# Mutations in a minibinder against the Pam3 plug gp18 domain

The target was the cyanophage baseplate Pam3 plug gp18 domain-containing protein from Burkholderiales.

Target sequence: MIVIPVIDANDSLTEVELEGRIYFFQLSWNSEAELWTLSIENAYNEVIVAGIGLVPDTPLLARYRHLAVPPGELAALAPDRRNSISREALPAGQVALVYVESAEIADGTV

Starting binder: SNNYYVTPEESESFNKRLIAVVKLKLKMLMEMGKLTEKVGKNVLEDARRHMRDFIGDDEATINEYQEILKKVVEKALAAQ

Modelled complex:
């Protein structure tokens, strides 16, 4: 399990290495929708997927397996019951953006 | 996309990802001292049972997952 660093900014671009490949995570706060969004780029800054809405406790990559997204899974884990992630909660680490490696998913726990 | 055609392999992969997220949520709650390992194991089995027959990965399935997760976690926290 890997915790994705979140910068306290309305827009950020962060290099992450996942399962031996480099990706860029663009996190953006949409003040109109009151929603964090994630876009993922490959090592060449080409967009793989854009505008994934961050919803708590939900697999974020599962519906995008047909794209060249990281092979594991992303989730925004909340410490409580919430339906949304505030502007402050994600950079403060109250809600953690975490990555589960593909090997952990395939270990037969389903 | 409203995708009603899903292969068995795609459906199984999606279910494994749902369960992986449930396990992480429960692990976080146990590390925070909000949940015992015994209760966490029971919640996981309840989640597996509810999610066993999920088909596809559409928005309706994700919404049903979210409701099940909230219910089983709420029940577990109330029992502590």
């Amino acid at each position: 399990m890997i915790v994705i660093p979140v910068i306290d900014a309305n827009d950020s671009l962060t290099e992450v290495e996942l399962e031996g490949r480099i990706y860029f995570f663009q996190l953006s706060w949409n003040s109109e929708a009151e929603l964090w969004t994630l876009s993922i780029e490959n090592a060449y800054n080409e967009v793989i997927v854009a505008g994934i809405g961050l919803v708590p406790d939900t697999p974020l990559l599962a519906r995008y397996r047909h794209l060249a997204v990281p092979p594991g899974e992303l989730a925004a884990l909340a410490p409580d019951r919430r339906n949304s992630i505030s502007r402050e909660a994600l950079p403060a680490g109250q809600v953690a953006l975490v990555y589960v490696e593909s090997a952990e998913i395939a270990d037969g726990t389903v | 996309s409203n995708n009603y055609y899903v292969t068995p392999e795609e459906s199984e992969s999606f279910n494994k990802r749902l369960i992986a997220v449930v396990k992480l949520k429960l692990k976080m709650l146990m590390e925070m001292g909000k949940l015992t390992e015994k209760v966490g194991k029971n919640v996981l089995e309840d989640a597996r049972r509810h999610m066993r027959d999920f088909i596809g990965d559409d928005e309706a399935t994700i919404n049903e997952y979210q409701e099940i997760l909230k219910k089983v976690v709420e029940k577990a926290l109330a029992a502590q």

All structures and outcomes were computed rather than measured, with each effect derived by comparing predicted interfaces.

## Val21 to Met, Glu59 to Lys

Carrying these mutations, the modelled complex appeared less stable than the starting one. In helix 1, Met21 kept valine's contacts with target Asp57, Thr58, Pro59 and Ala75, but nearby packing was lost, suggesting crowding. Lys59 also gave up a faint contact with target Arg63.

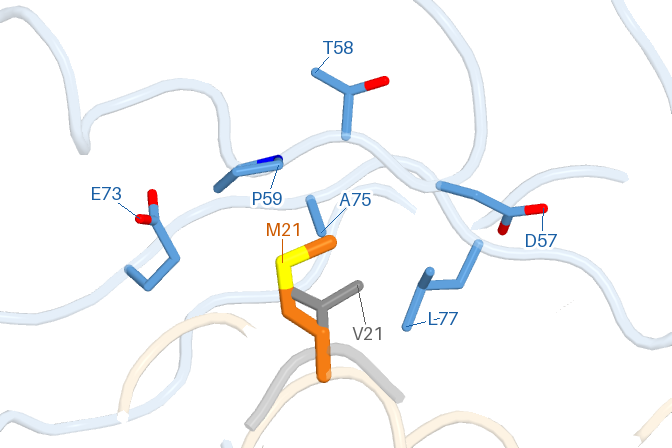
Val21 to Met (old side chain gray, new orange) beside target Asp57, Thr58, Pro59 and Ala75 (blue). Here and below, any dashes link polar atoms that lie close in one sampled model; the text counts only contacts that most of the models share.

## Arg17 to Tyr, Lys25 to Ala

This candidate was predicted to bind far less strongly than the working design, and could not be placed reliably. Binder Arg17 and Lys25 had formed salt bridges with target Glu73 and Asp57, respectively, and both had hydrogen-bonded to the target backbone. Losing both positive charges probably removed important anchors.

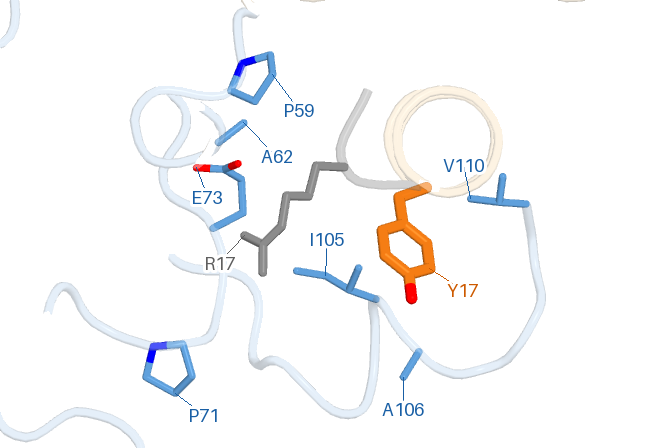
Arg17 to Tyr, laid onto the earlier pose, near target Ala62, Pro71 and Glu73.

## Val21 to Tyr, Lys70 to Asn

Together, these mutations pushed predicted binding sharply downward and left the binder's position uncertain. Tyrosine may have been too large for valine's place against target Pro59 and Ala75, although binder Lys70, which had hydrogen-bonded to target Asn83, changed too.

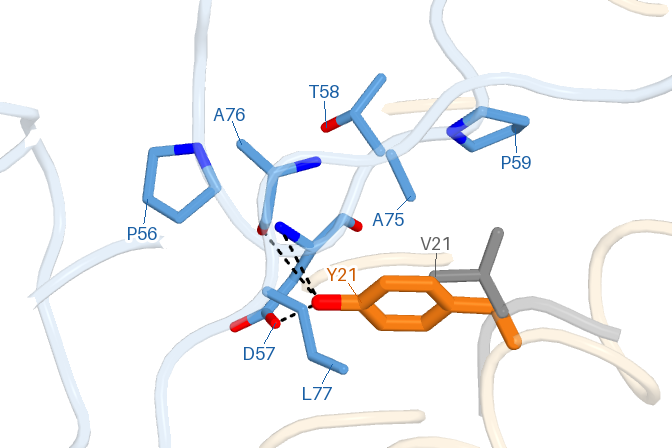
Val21 to Tyr among target Asp57, Thr58, Pro59 and Ala75.

## Glu59 to Gln, Ile62 to Gln

With both glutamines in helix 3, the modelled complex appeared less stable than with the working design. Gln62 lay against target Arg63 as isoleucine had, but Gln59 had no lasting contact. Removing a negative charge or a hydrophobic surface near that arginine could explain the decline.

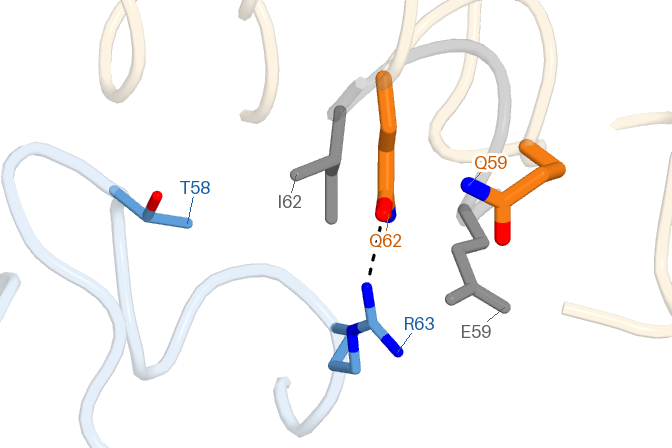
Ile62 to Gln and Glu59 to Gln near target Thr58 and Arg63.

## Arg17 to Asp, Leu29 to Phe

In the prediction, this variant seemed to bind less strongly than the working design. Asp17 formed a salt bridge with target Arg65, but lost arginine's backbone hydrogen bonds to target Pro71 and Gly72 and faced the like charge of Glu73. That probably outweighed Phe29's closer contact with target Pro79.

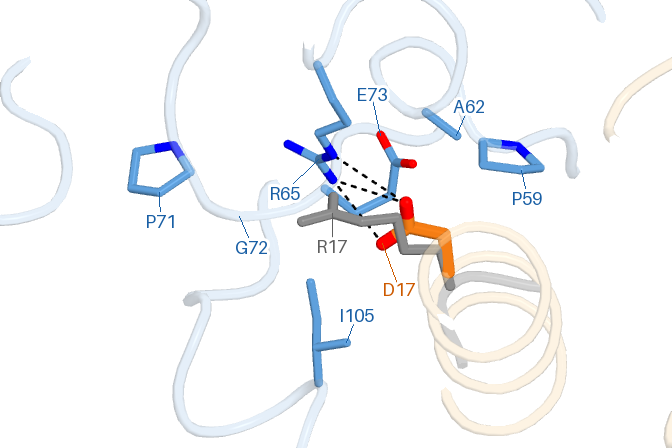
Arg17 to Asp beside target Arg65, Pro71, Gly72 and Glu73.

## Ile19 to Val, Ala20 to Val

This pair pushed predicted binding upward, and both mutations entered the working design. Ala20 had only grazed target Ile105, whereas Val20 nestled against target Val100, Ile105 and Val110. Position 19 had no persistent contact before or after, so filling this hydrophobic patch was the likelier cause, though neither mutation was tested alone.

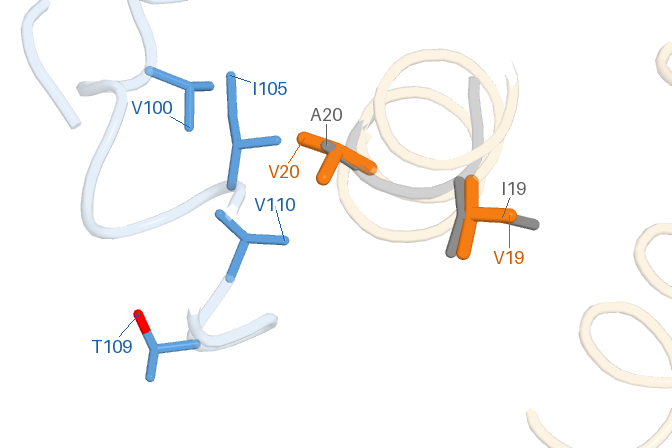
Ala20 to Val and Ile19 to Val with target Val100, Ile105 and Val110.

## Asn15 to Leu, Met32 to Glu

Carrying these mutations, the complex was predicted to be less stable than with the new working design. Leu15 stayed off the target, and Glu32 replaced methionine against target Pro79. Despite contacts gained elsewhere, a carboxylate may have been a poor partner for that nonpolar ring.

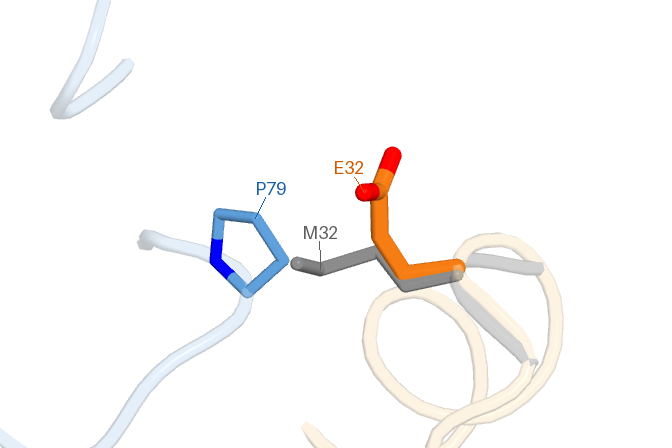
Met32 to Glu beside target Pro79.

## Glu10 to Pro, Val20 to Ser

This candidate seemed, as modelled, to bind less strongly than the working design. Small, polar Ser20 only brushed target Val100 and Ile105, supporting the idea that this patch needed hydrophobic bulk. Pro10 scarcely reached target Arg65 and might also have affected helix 1.

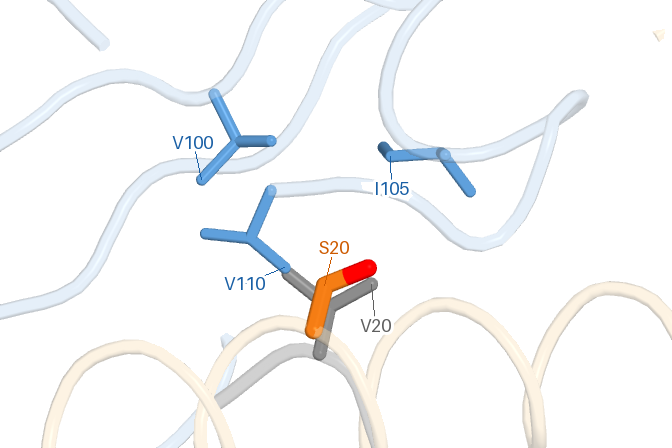
Val20 to Ser near target Val100, Ile105 and Val110.

## Lys34 to Tyr, Asp58 to Glu

These loop mutations drove predicted binding far downward. Tyr34 lost lysine's hydrogen bond to the backbone of target Pro79, and Glu58 lost a marginal contact with target Arg63. Hydrogen bonds from binder Tyr65 and Gln66 also disappeared, so the damage may have spread beyond the loops.

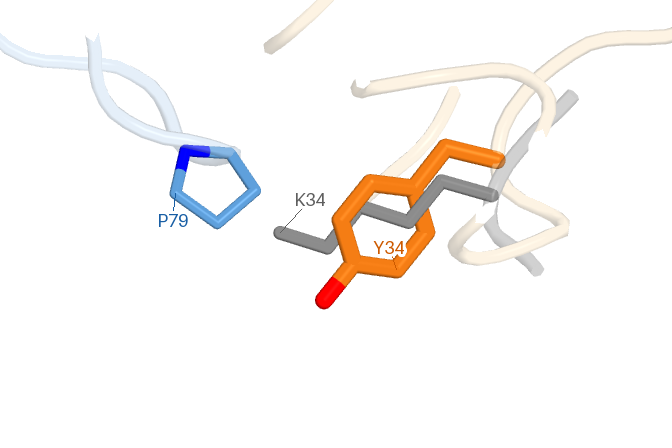
Lys34 to Tyr beside target Pro79.

## Leu24 to Met, Met32 to Leu

With this exchange, the modelled complex looked less stable than with the working design. Met24 still met target Met1 and Leu77, trading target Val110 for Val100, while Leu32 stayed on target Pro79. Such similar contacts did not explain the loss.

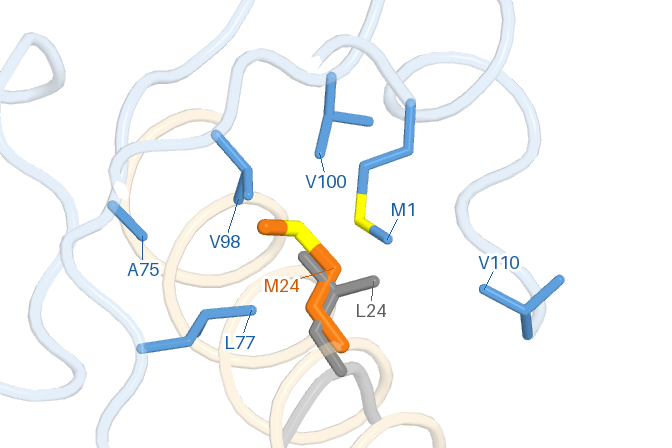
Leu24 to Met among target Met1, Leu77, Val100 and Val110.

## Phe14 to Tyr, Lys70 to Gly

This variant was expected to bind less strongly than the working design. Tyr14 kept target Ala62 and added Pro59, but Gly70 lost the hydrogen bond to target Asn83. Glycine, a poor helix former, may also have loosened helix 3.

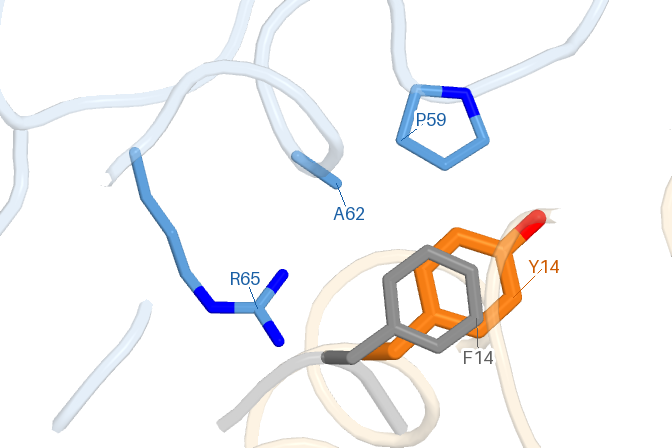
Phe14 to Tyr near target Pro59, Ala62 and Arg65.

## Arg17 to Trp, Tyr65 to Asp

These mutations sent predicted binding steeply downward. Trp17 covered much the same surface as arginine, but without the salt bridge to target Glu73 or the backbone hydrogen bonds. Asp65 lost tyrosine's hydrogen bond to the backbone of target Asp57. Packing apparently could not replace these polar contacts.

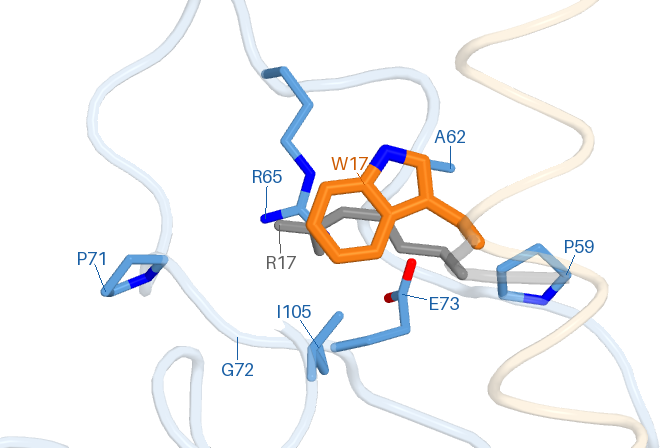
Arg17 to Trp among target Pro59, Ala62, Glu73 and Ile105.

## Val20 to Ile, Asp58 to Ser

Carrying this pair, the modelled complex appeared about as stable as with the working design, which was retained. Ile20 kept valine's hydrophobic partners and also reached target Gly108, while Ser58, like aspartate, only skimmed target Arg63. The patch seemed to tolerate the extra carbon without evident benefit.

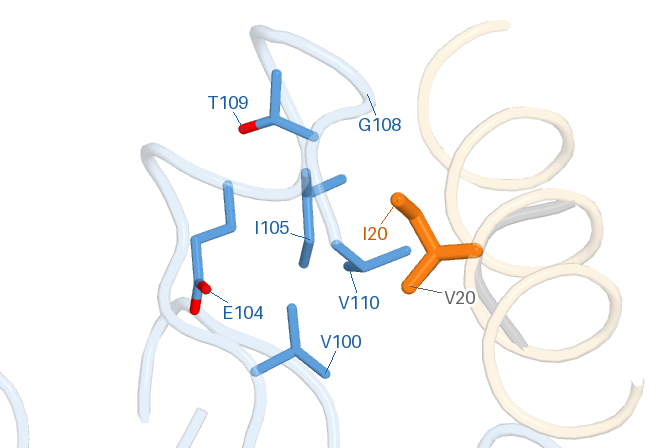
Val20 to Ile beside target Val100, Ile105, Gly108 and Val110.

## Val21 to Phe, Lys25 to Arg

This candidate was predicted to bind far less strongly than the working design, and no dependable arrangement emerged. As with methionine and tyrosine, extra bulk at binder position 21 was a plausible cause. Arg25 kept its charge but may not have matched lysine's fit between target Asp57, Ala78 and Asp80.

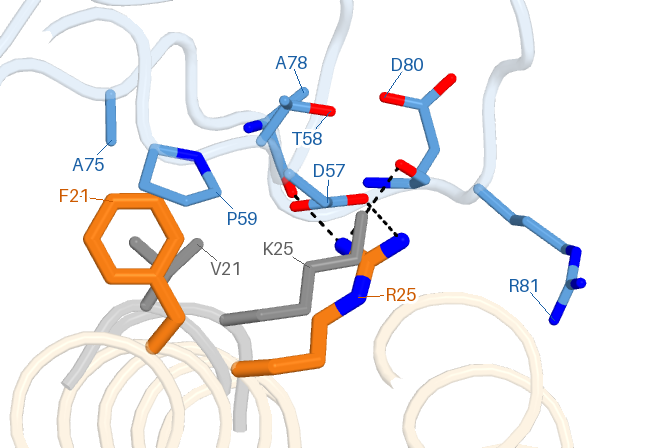
Val21 to Phe and Lys25 to Arg near target Asp57, Pro59, Ala78 and Asp80.

## Leu24 to Ala, Thr61 to Arg

The two mutations pushed predicted binding a long way down. Ala24 hardly reached target Met1 and Leu77, where leucine had packed, and binder Lys34 and Gln66 lost hydrogen bonds. Position 61 stayed off the target, making lost hydrophobic packing the likelier cause.

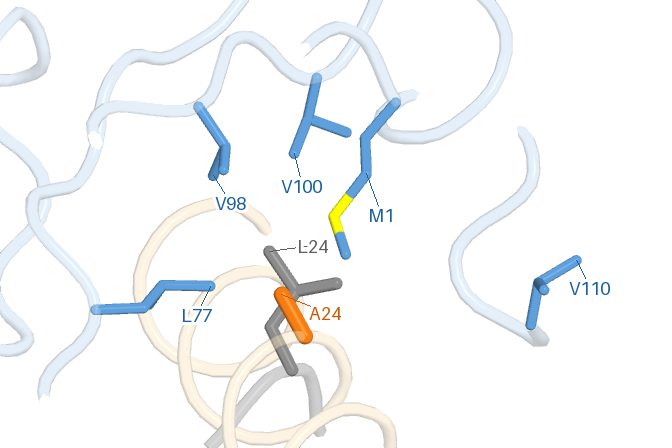
Leu24 to Ala near target Met1, Leu77 and Val110.

## Arg17 to Ser, Glu59 to Lys

With these mutations, the modelled complex appeared far less stable than with the working design. Ser17 hydrogen-bonded to target Glu73, but probably lacked the charge and reach to replace arginine. Lys59 again lost the faint contact with target Arg63 and may have contributed.

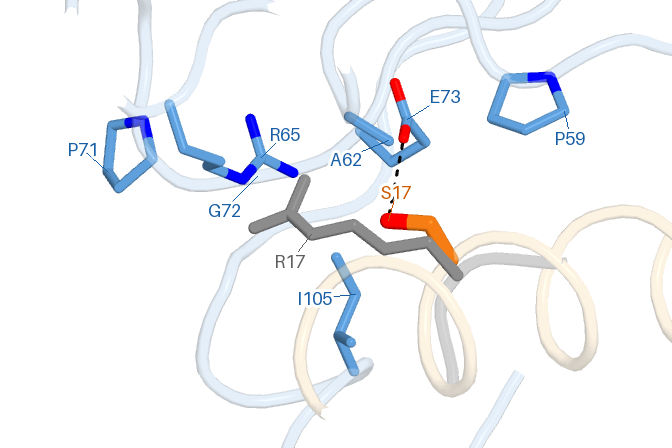
Arg17 to Ser near target Pro59, Pro71, Gly72 and Glu73.

## Glu10 to Gln, Asp57 to Asn

In the prediction, this variant seemed to bind about as strongly as the working design, and it was not adopted. Binder position 10 remained out of contact, and binder Asn57 touched target Arg63 more lightly than aspartate had. Neither negative charge appeared essential.

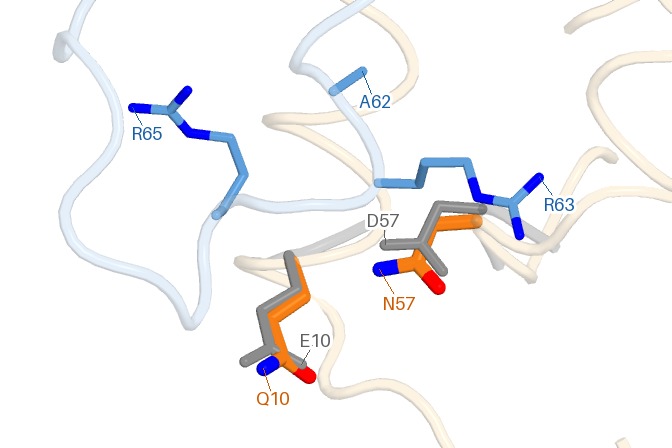
Asp57 to Asn and Glu10 to Gln with target Ala62, Arg63 and Arg65.

## Asn15 to Leu, Asn42 to Gln

This pair moved predicted binding upward, and both mutations joined the working design. The binder shifted: in helix 2, Gln42 reached target Arg81, which asparagine had not, and binder Glu45 formed a salt bridge with it. Binder Phe14 and Arg17 gained target Pro59, while Val20 lost target Ile105. Leu15 made no lasting contact and had not improved the design alongside Glu32, so Gln42 was the likelier contributor, though it was never isolated.

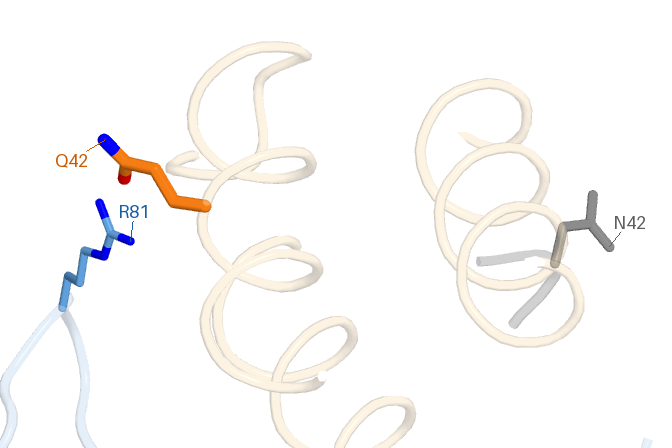
Asn42 to Gln beside target Arg81, with the old binder laid onto the new pose.

## Phe14 to Val, Lys25 to Phe

Carrying these mutations, the modelled complex appeared less stable than with the updated working design. Phe25 lay against target Asp57, Ala78, Pro79 and Arg81, but that packing probably could not repay lysine's lost salt bridge and backbone hydrogen bonds. The smaller Val14 also lost target Pro59.

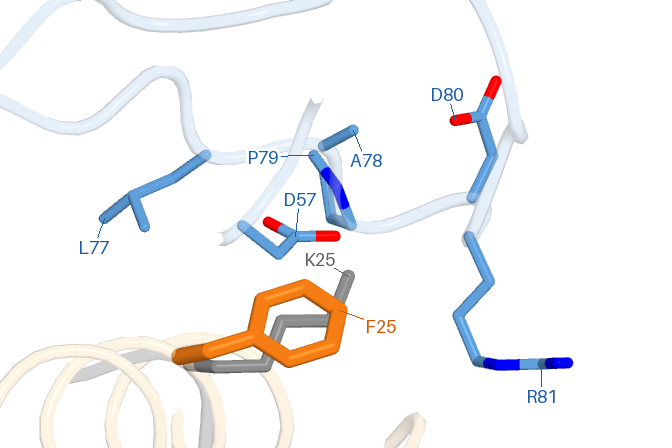
Lys25 to Phe among target Asp57, Ala78, Pro79 and Arg81.

## The final design and what the target favored

The best design carried Asn15 to Leu, Ile19 to Val, Ala20 to Val and Asn42 to Gln. It was predicted to bind far better than the start, with a confidently modelled interface.

Final binder: SNNYYVTPEESESFLKRLVVVVKLKLKMLMEMGKLTEKVGKQVLEDARRHMRDFIGDDEATINEYQEILKKVVEKALAAQ

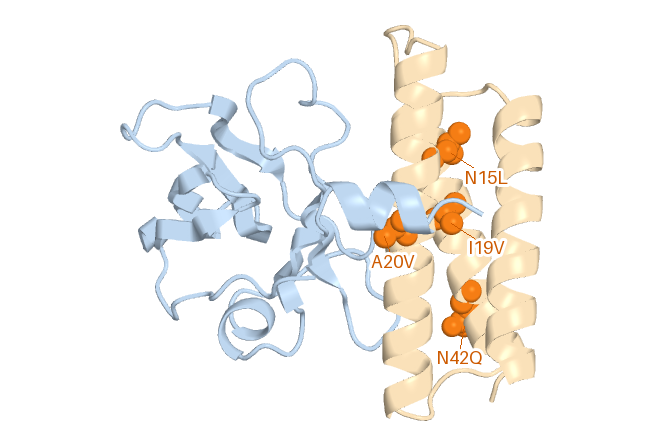
The final complex, with the target pale blue, the binder pale orange and side chains differing from the start as orange spheres.

The predictions favored long, positive side chains as anchors on binder helix 1: Arg17 for target Glu73 and Lys25 for target Asp57, each also bonding to the target backbone. Around them they favored hydrophobic residues of matching size: valine or isoleucine at 20, compact valine at 21, leucine at 24 and methionine at 32. Binder Lys34 held the backbone of target Pro79, while Gln42 and the acidic Glu45 and Asp46 of helix 2 engaged target Arg81.

Because mutations came in pairs, these preferences remained inferences. The predictions argued against enlarging binder position 21, shrinking 20 or 24, placing an acid at 32, and replacing Arg17, Lys25 or Lys34.